# Designing a minibinder against FlgN, change by change

The target is flagella synthesis protein FlgN from Acidovorax.

Target sequence: MSRPGLLPQFVADMDADLQRYRSLQALLQEQFTAALRHDSAGLLELNERILALVAELDQRRERRSALLVQLLSPQSPATLDALIERLPPATRGVVRTRSQALEQLVRDCKERNSRNGRLMTDQQAILQRVLRGKEEDTYAQA

Starting binder: MKKKIKEKLKANQYAIQAFFSRALEEPFNYILYDSDNDDDDDDDDDWPKKVKKIKAQIAKAKREFKKLYKEFKKEDKKKKKK

The two are predicted to dock like this:
Amino acid sequence: MSRPGLLPQFVADMDADLQRYRSLQALLQEQFTAALRHDSAGLLELNERILALVAELDQRRERRSALLVQLLSPQSPATLDALIERLPPATRGVVRTRSQALEQLVRDCKERNSRNGRLMTDQQAILQRVLRGKEEDTYAQA
Amino acid sequence: MKKKIKEKLKANQYAIQAFFSRALEEPFNYILYDSDNDDDDDDDDDWPKKVKKIKAQIAKAKREFKKLYKEFKKEDKKKKKK
Repeated sequence: MSRPGLLPQFVADMDADLQRYRSLQALLQEQFTAALRHDSAGLLELNERILALVAELDQRRERRSALLVQLLSPQSPATLDALIERLPPATRGVVRTRSQALEQLVRDCKERNSRNGRLMTDQQAILQRVLRGKEEDTYAQA
Repeated sequence: MKKKIKEKLKANQYAIQAFFSRALEEPFNYILYDSDNDDDDDDDDDWPKKVKKIKAQIAKAKREFKKLYKEFKKEDKKKKKK
């Protein structure tokens, strides 16, 4: 009775997160553009939005992990793979497709964040050298 | 002098952004590899503390940016009315 609602809730949480990861992907793209344009005020605003969204996504991931524990017996590992193996065939594809999409989006967000960080480190190094006349060797290779 | 302040504003901003991006790599790794067993470390009970620390650094940087921006506007007005 109270248990039947957990699986639809789990799937709905995954769908809501797909939208959030797409928003994060877009914010990271805006961050890249703002850095290229030297838009300092825009970067500060984007930082707040990105941080809030990442923190929310992490919280929701923890909630989904707790739902996995409730959906599976204590003897089973509380993993998505274990859940998928126990699902009816029609539902199995739905969960698997969502999981794959989430993983791709998170991986793309990670890659975009790393690229943005490197750009900004390079820009900082250039400006620091100008400010000091030249002294600071740049980051060189990262 | 006012050129130097402007460059300081930009350098400060990019330092904040580099810090921000670096600080976010850990959460992305955590989110991606949650079900992996590759967990290097579990200082993670403190993730909310890390988020709070990042927010405090951003707030500090915004205050510094505001101060430098005010200095920049004052200097700009004084020197060039031409």

All structures and binding outcomes here are computed, not measured, and reflect how a model judges each variant's interface.

## Trial 1

Weaker or stronger: the binder with Ile58→Thr and Phe65→Tyr? Both sit in its second helix. The starting design, our first incumbent, has no reliable placement on the target, so neither has known contacts.

Prediction: Neither. Each change adds a hydroxyl at a hydrophobic position, but the placement stays uncertain and the pair is dropped.

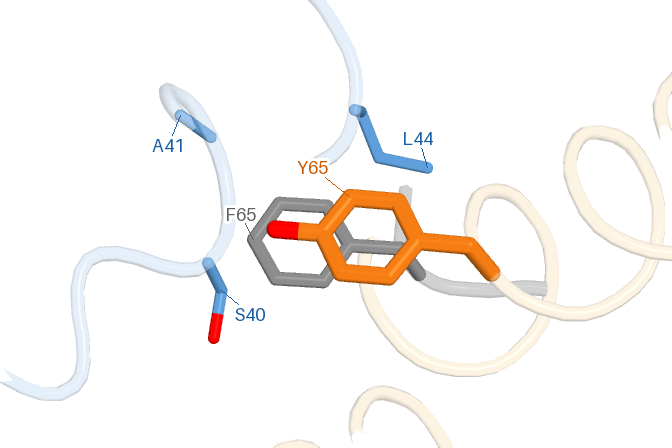
Phe65→Tyr with target Ser40, Ala41 and Leu44, showing the old side chain in gray, the new in orange and target residues in blue. Here and below, any dashes link polar atoms that lie close in one sampled model; the description keeps to bonds found in a majority of the models.

## Trial 2

Does the Ala18→Val variant lose affinity? Ala18, in the binder's first helix, has no established partner.

Prediction: No, affinity is about the same. The bulkier, branched side chain brings no dependable pose, and alanine stays.

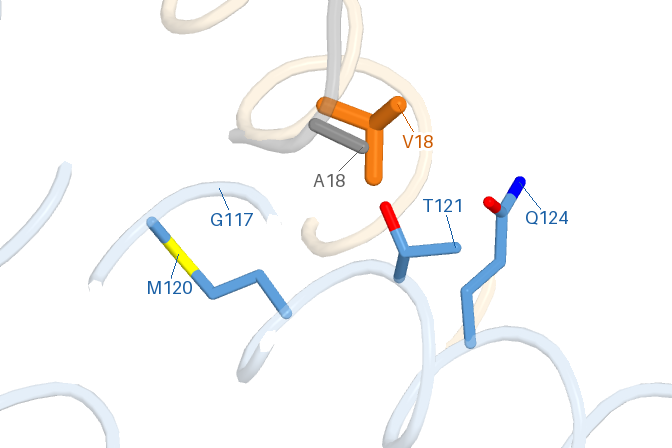
Ala18→Val with target Gly117, Met120, Thr121 and Gln124.

## Trial 3

How does Ile54→Met affect binding strength? What this second-helix isoleucine touches is unknown.

Prediction: Binding strength is essentially unaffected. A more flexible hydrophobic side chain leaves the docking unresolved, and the incumbent stands.

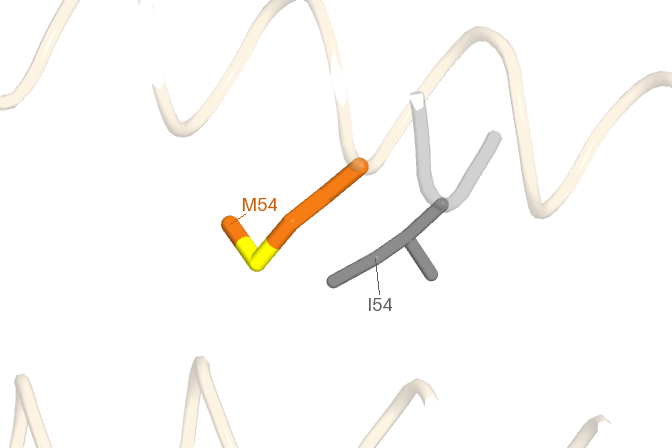
Ile54→Met, with the old binder laid onto the new pose and no target residue close enough to draw.

## Trial 4

After Tyr14→Trp, does the binder bind more or less avidly? This first-helix tyrosine cannot be assigned contacts.

Prediction: Apparently neither. The larger aromatic ring does not settle the binder into place, so tyrosine remains.

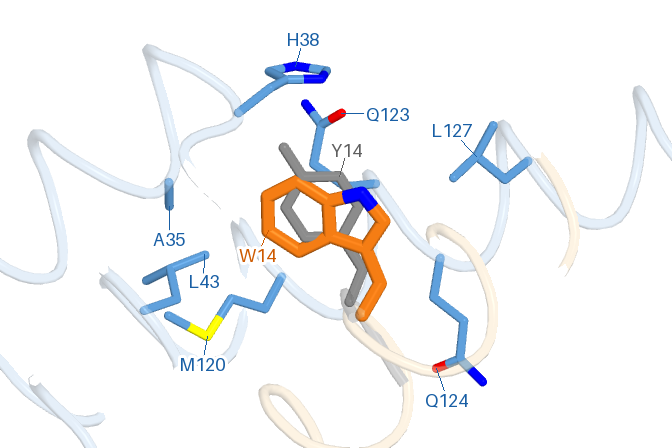
Tyr14→Trp with target residues including Ala35, His38, Met120 and Leu127.

## Trial 5

Would Lys4→Ala strengthen the grip? Lys4 lies in a loop near the binder's N-terminus, without a defined partner.

Prediction: No, binding stays roughly where it was. Removing this positive charge leaves the pose in doubt, and the change is discarded.

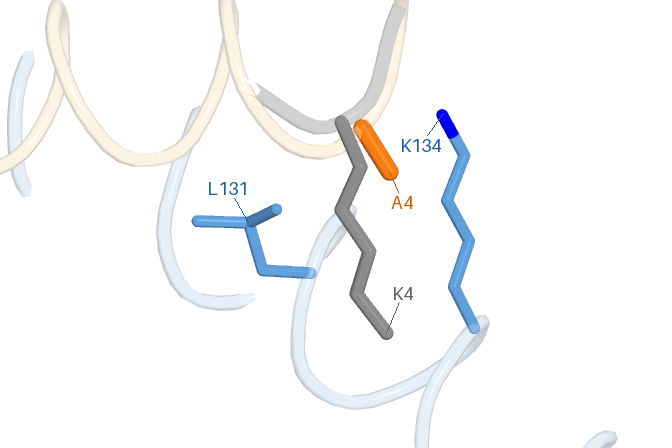
Lys4→Ala with target Leu131 and Lys134.

## Trial 6

Weaker or stronger: the binder with Gln13→Glu and Tyr14→Glu? These first-helix neighbors have no trustworthy contacts.

Prediction: Weaker, and the pair is rejected. With no firm pose, any reason is tentative. Tryptophan was tolerated at 14, so trading a large nonpolar surface for charge may hurt, though Glu13 could equally be responsible.

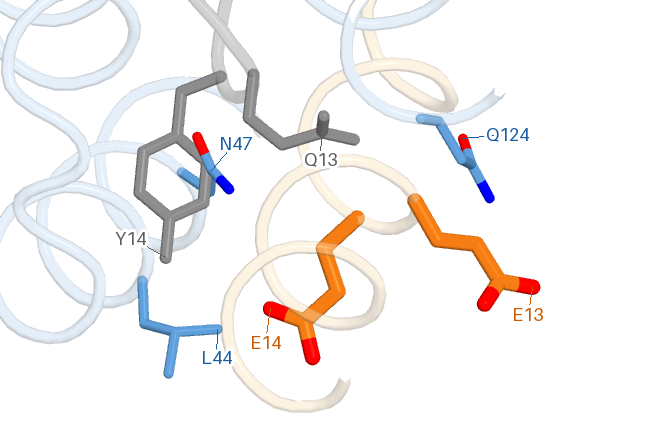
Gln13→Glu and Tyr14→Glu with target Leu44, Asn47 and Gln124, the old binder laid onto the new pose.

## Trial 7

Does the Asn29→Glu variant lose affinity? No partner can be named for this first-helix asparagine.

Prediction: No, affinity is preserved. The added negative charge does not anchor the binder, and asparagine stays.

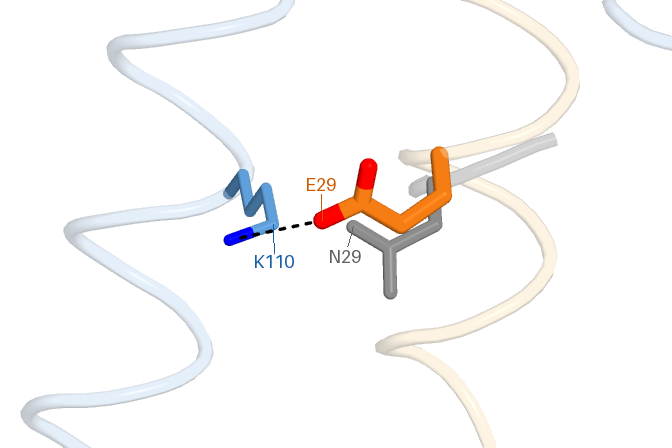
Asn29→Glu with target Lys110.

## Trial 8

What do Gln17→Met and Leu32→Asp do to binding strength? Both are first-helix positions with undetermined contacts.

Prediction: Binding strength decreases, so the incumbent stays. No reliable contacts explain this. Aspartate is charged and favors helices less than leucine, making it a plausible cause, but its effect cannot be separated from methionine's.

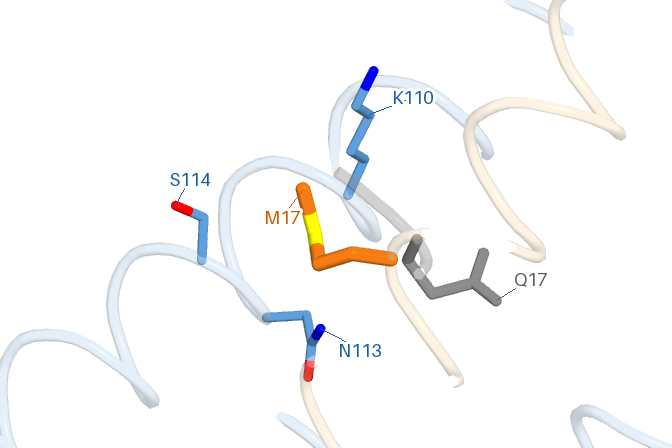
Gln17→Met with target Lys110, Asn113 and Ser114, the old binder laid onto the new pose.

## Trial 9

After Ser21→Thr, is binding more or less avid? The serine sits midway along the first helix, its partners uncertain.

Prediction: Binding looks unchanged. Threonine keeps the hydroxyl and adds a methyl group, yields no clear pose and is not retained.

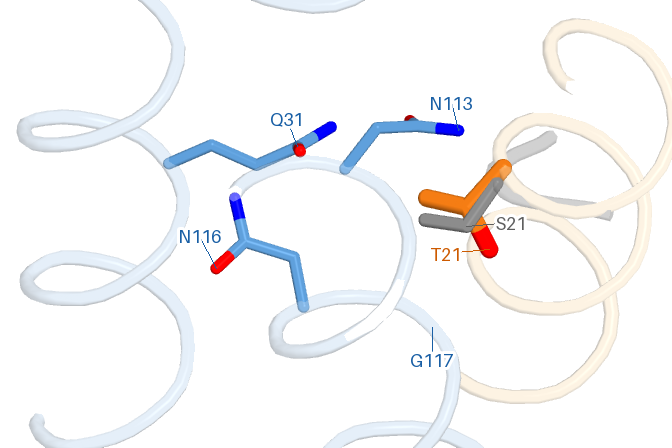
Ser21→Thr with target Gln31, Asn113, Asn116 and Gly117.

## Trial 10

Would Glu7→Tyr and Leu24→Gln strengthen the grip? Neither first-helix residue has a dependable contact.

Prediction: No, they weaken it, and both are dropped. Losing a charge at 7 or a hydrophobic side chain at 24 could be responsible, but the pose is too uncertain to tell.

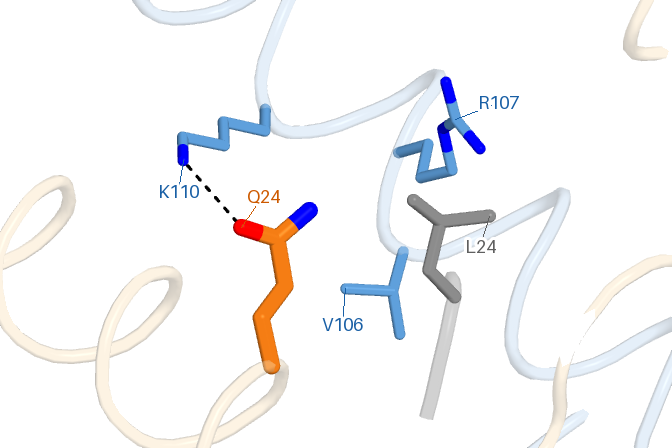
Leu24→Gln with target Val106, Arg107 and Lys110, the old binder laid onto the new pose.

## Trial 11

Weaker or stronger: the binder with Tyr14→Met and Asp34→Glu? Both belong to the first helix, with contacts still unresolved.

Prediction: Neither. One position stays largely nonpolar and the other acidic, which may explain the indifference. The binder remains unplaced and the incumbent holds.

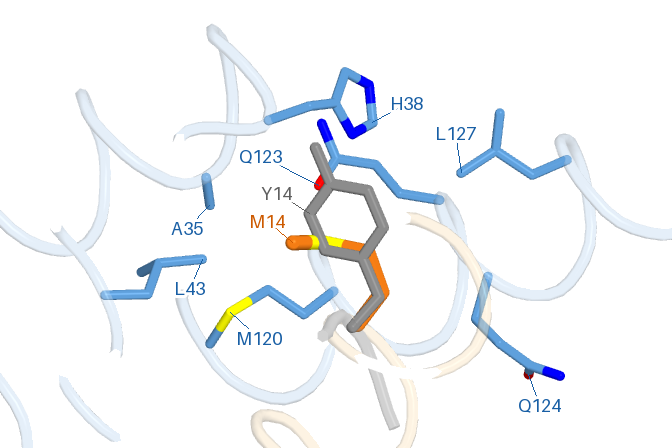
Tyr14→Met with target residues including Ala35, His38, Leu43 and Met120.

## Trial 12

Does the variant with Gln17→Ile and Lys62→Tyr lose affinity? The old residues, one in each helix, have no assignable partners.

Prediction: No, affinity holds about level. Extra hydrophobic surface produces no convincing pose, and neither change is kept.

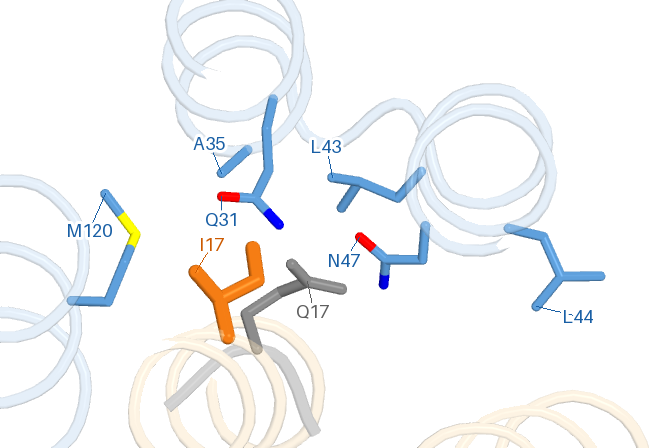
Gln17→Ile with target residues including Leu43, Asn47 and Met120.

## Trial 13

How does Pro27→Met affect binding strength? The proline lies within the first helix and has no known contacts.

Prediction: Binding strength increases greatly, and this variant becomes the incumbent. The binder now has a credible pose, yet Met27 only grazes target Asp58, too little to explain the gain.

The likelier cause is the backbone. Proline lacks the amide hydrogen needed for helical hydrogen bonding and tends to kink a helix. Replacing it probably lets the residues on either side line up against the target together.

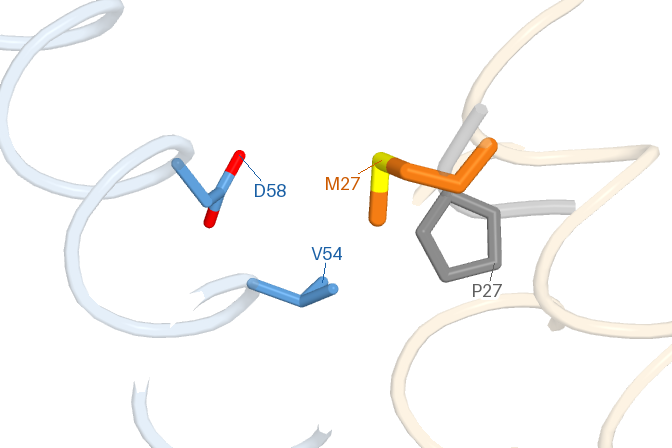
Pro27→Met with target Val54 and Asp58.

## Trial 14

After Asn29→Ser and Phe65→Tyr, does the binder bind more or less avidly? In the incumbent, Asn29 hydrogen-bonds to target Lys110, while Phe65 rests against target Asn47 and Leu51.

Prediction: Less avidly, it seems, so neither is adopted. Ser29 hardly reaches Lys110, and Tyr65 shifts to target Leu44. Binder Glu25 gains a salt bridge to Lys110, but binder Ala15 loses target Gln124.

The shorter serine may cost a useful hydrogen bond, or the tyrosine hydroxyl may suit the Leu51 surface poorly. Earlier changes at both positions were neutral, but those designs had no settled interface to disturb.

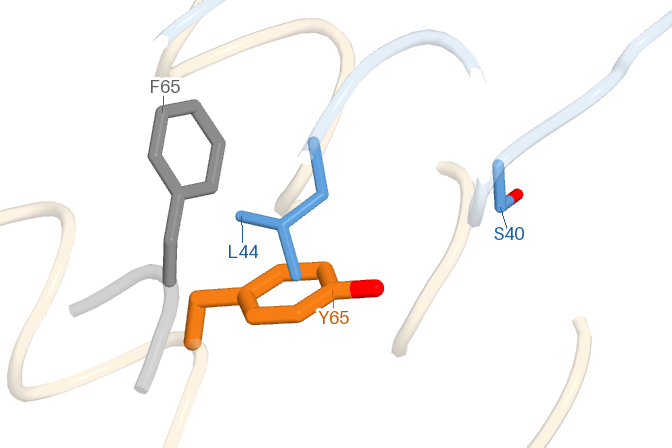
Phe65→Tyr with target Ser40 and Leu44, the old binder laid onto the new pose.

## Trial 15

Would Asn29→His and Lys66→Met strengthen the grip? Asn29 hydrogen-bonds to target Lys110, and Lys66, in the second helix, just brushes target Glu48.

Prediction: No, they weaken it sharply, and the incumbent stays. His29 makes only glancing contact with Lys110, as does Met66 with target Leu44.

The interface also rearranges. Binder Phe28 loses target Val106, binder Lys62 loses target Leu51, and binder Lys55 loses its salt bridge to target Glu62. New contacts from binder Phe20, Glu25 and Ile58 apparently fail to compensate. This trial and the previous one both break the Asn29 hydrogen bond, suggesting it matters in this pose, though neither isolates it.

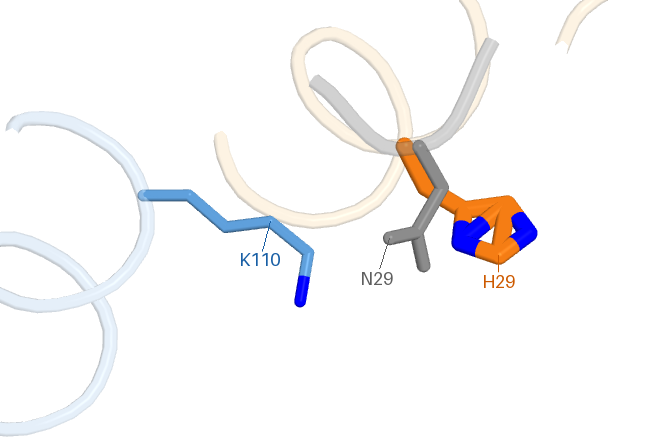
Asn29→His with target Lys110.

## Trial 16

Weaker or stronger: the binder with Ile31→Phe and Leu32→Ile? Late in the first helix, Ile31 leans on target Val106, and Leu32 on target Val106 and Arg107.

Prediction: Stronger, making this the new incumbent. Phe31 keeps Val106, reaches target Leu57, Asp58 and Arg61, and has a backbone hydrogen bond with Arg61. Ile32 keeps leucine's partners.

Elsewhere, binder Tyr14 gains target Ala35 and His38, and binder Phe20 gains target Asn47, while binder Gln13 and Phe65 lose target Leu43 and Leu51, respectively. The broad ring plausibly fills space between target helices better than isoleucine, but the credit belongs to the pair.

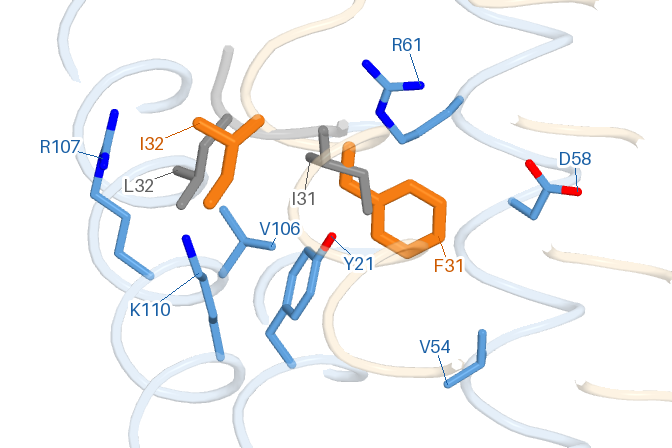
Ile31→Phe and Leu32→Ile with target residues including Asp58, Arg61, Val106 and Arg107.

## Trial 17

Does the variant with Lys10→Val and Leu24→Ile lose affinity? In the first helix, Lys10 lies against target Ser40, and Leu24 against target Val54 and Asn113.

Prediction: No, affinity is preserved, and the incumbent stays. Val10 meets target Leu127 instead, while Ile24 keeps only Asn113. Binder Met27 picks up target Val54 and binder Ile58 picks up target Leu51. Meanwhile, binder Ser21 loses its hydrogen bond to Asn113, and binder Lys55 its salt bridge to target Glu62. The gains and losses may simply cancel.

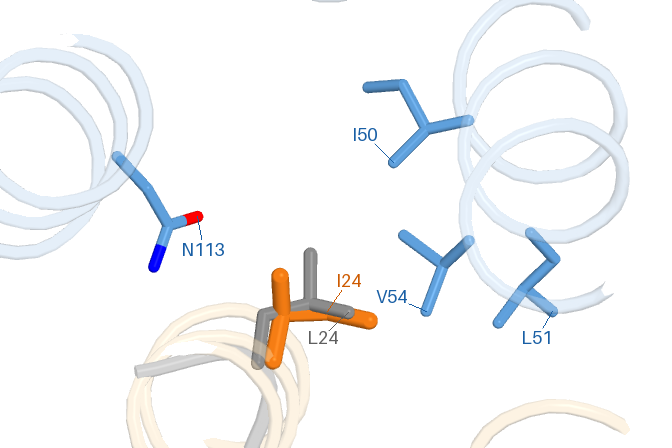
Leu24→Ile with target Ile50, Leu51, Val54 and Asn113.

## What FlgN wants from a binder

The best design comes from trial 16 and carries Pro27→Met, Ile31→Phe and Leu32→Ile. It is predicted to bind far better than the start, with a confidently modelled interface.

Final binder: MKKKIKEKLKANQYAIQAFFSRALEEMFNYFIYDSDNDDDDDDDDDWPKKVKKIKAQIAKAKREFKKLYKEFKKEDKKKKKK

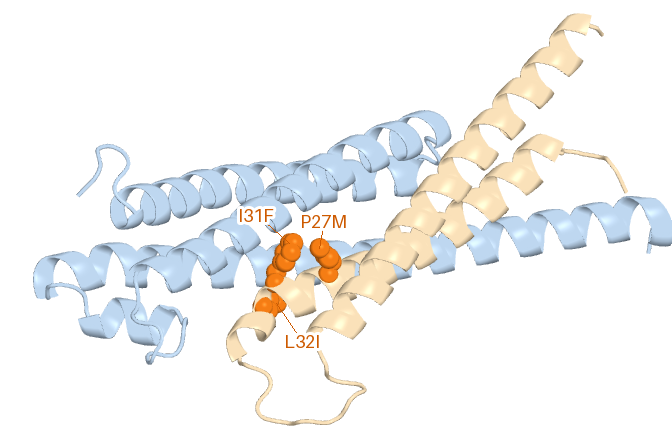
The final complex, with the target pale blue, the binder pale orange and side chains that differ from the start as orange spheres.

Above all, the predictions favor a proline-free first helix running along the target's helices. Its core contacts come from large nonpolar side chains: binder Phe20 against target Ile50 and Leu51, binder Leu24 against target Val54, and binder Phe28, Phe31 and Ile32 around target Val106. Binder Tyr14 lies among target Leu43, Met120 and Leu127 while hydrogen-bonding to target His38. From the second helix, Phe65 and Tyr69 cover target Leu44.

The modelled interface also uses matched polar groups, most never tested individually. Binder Gln13, Gln17, Ser21 and Asn29 hydrogen-bond to target Ser40, Asn47, Asn113 and Lys110, respectively. Acidic binder residues Glu7 and Asp34 pair with target Lys134 and Arg61, and binder Lys55 pairs with target Asp58 and Glu62.

The predictions most clearly disfavor proline at binder position 27. More tentatively, since each came with a second change, they argue against acids at 13, 14 or 32, glutamine at 24, and serine or histidine in place of Asn29.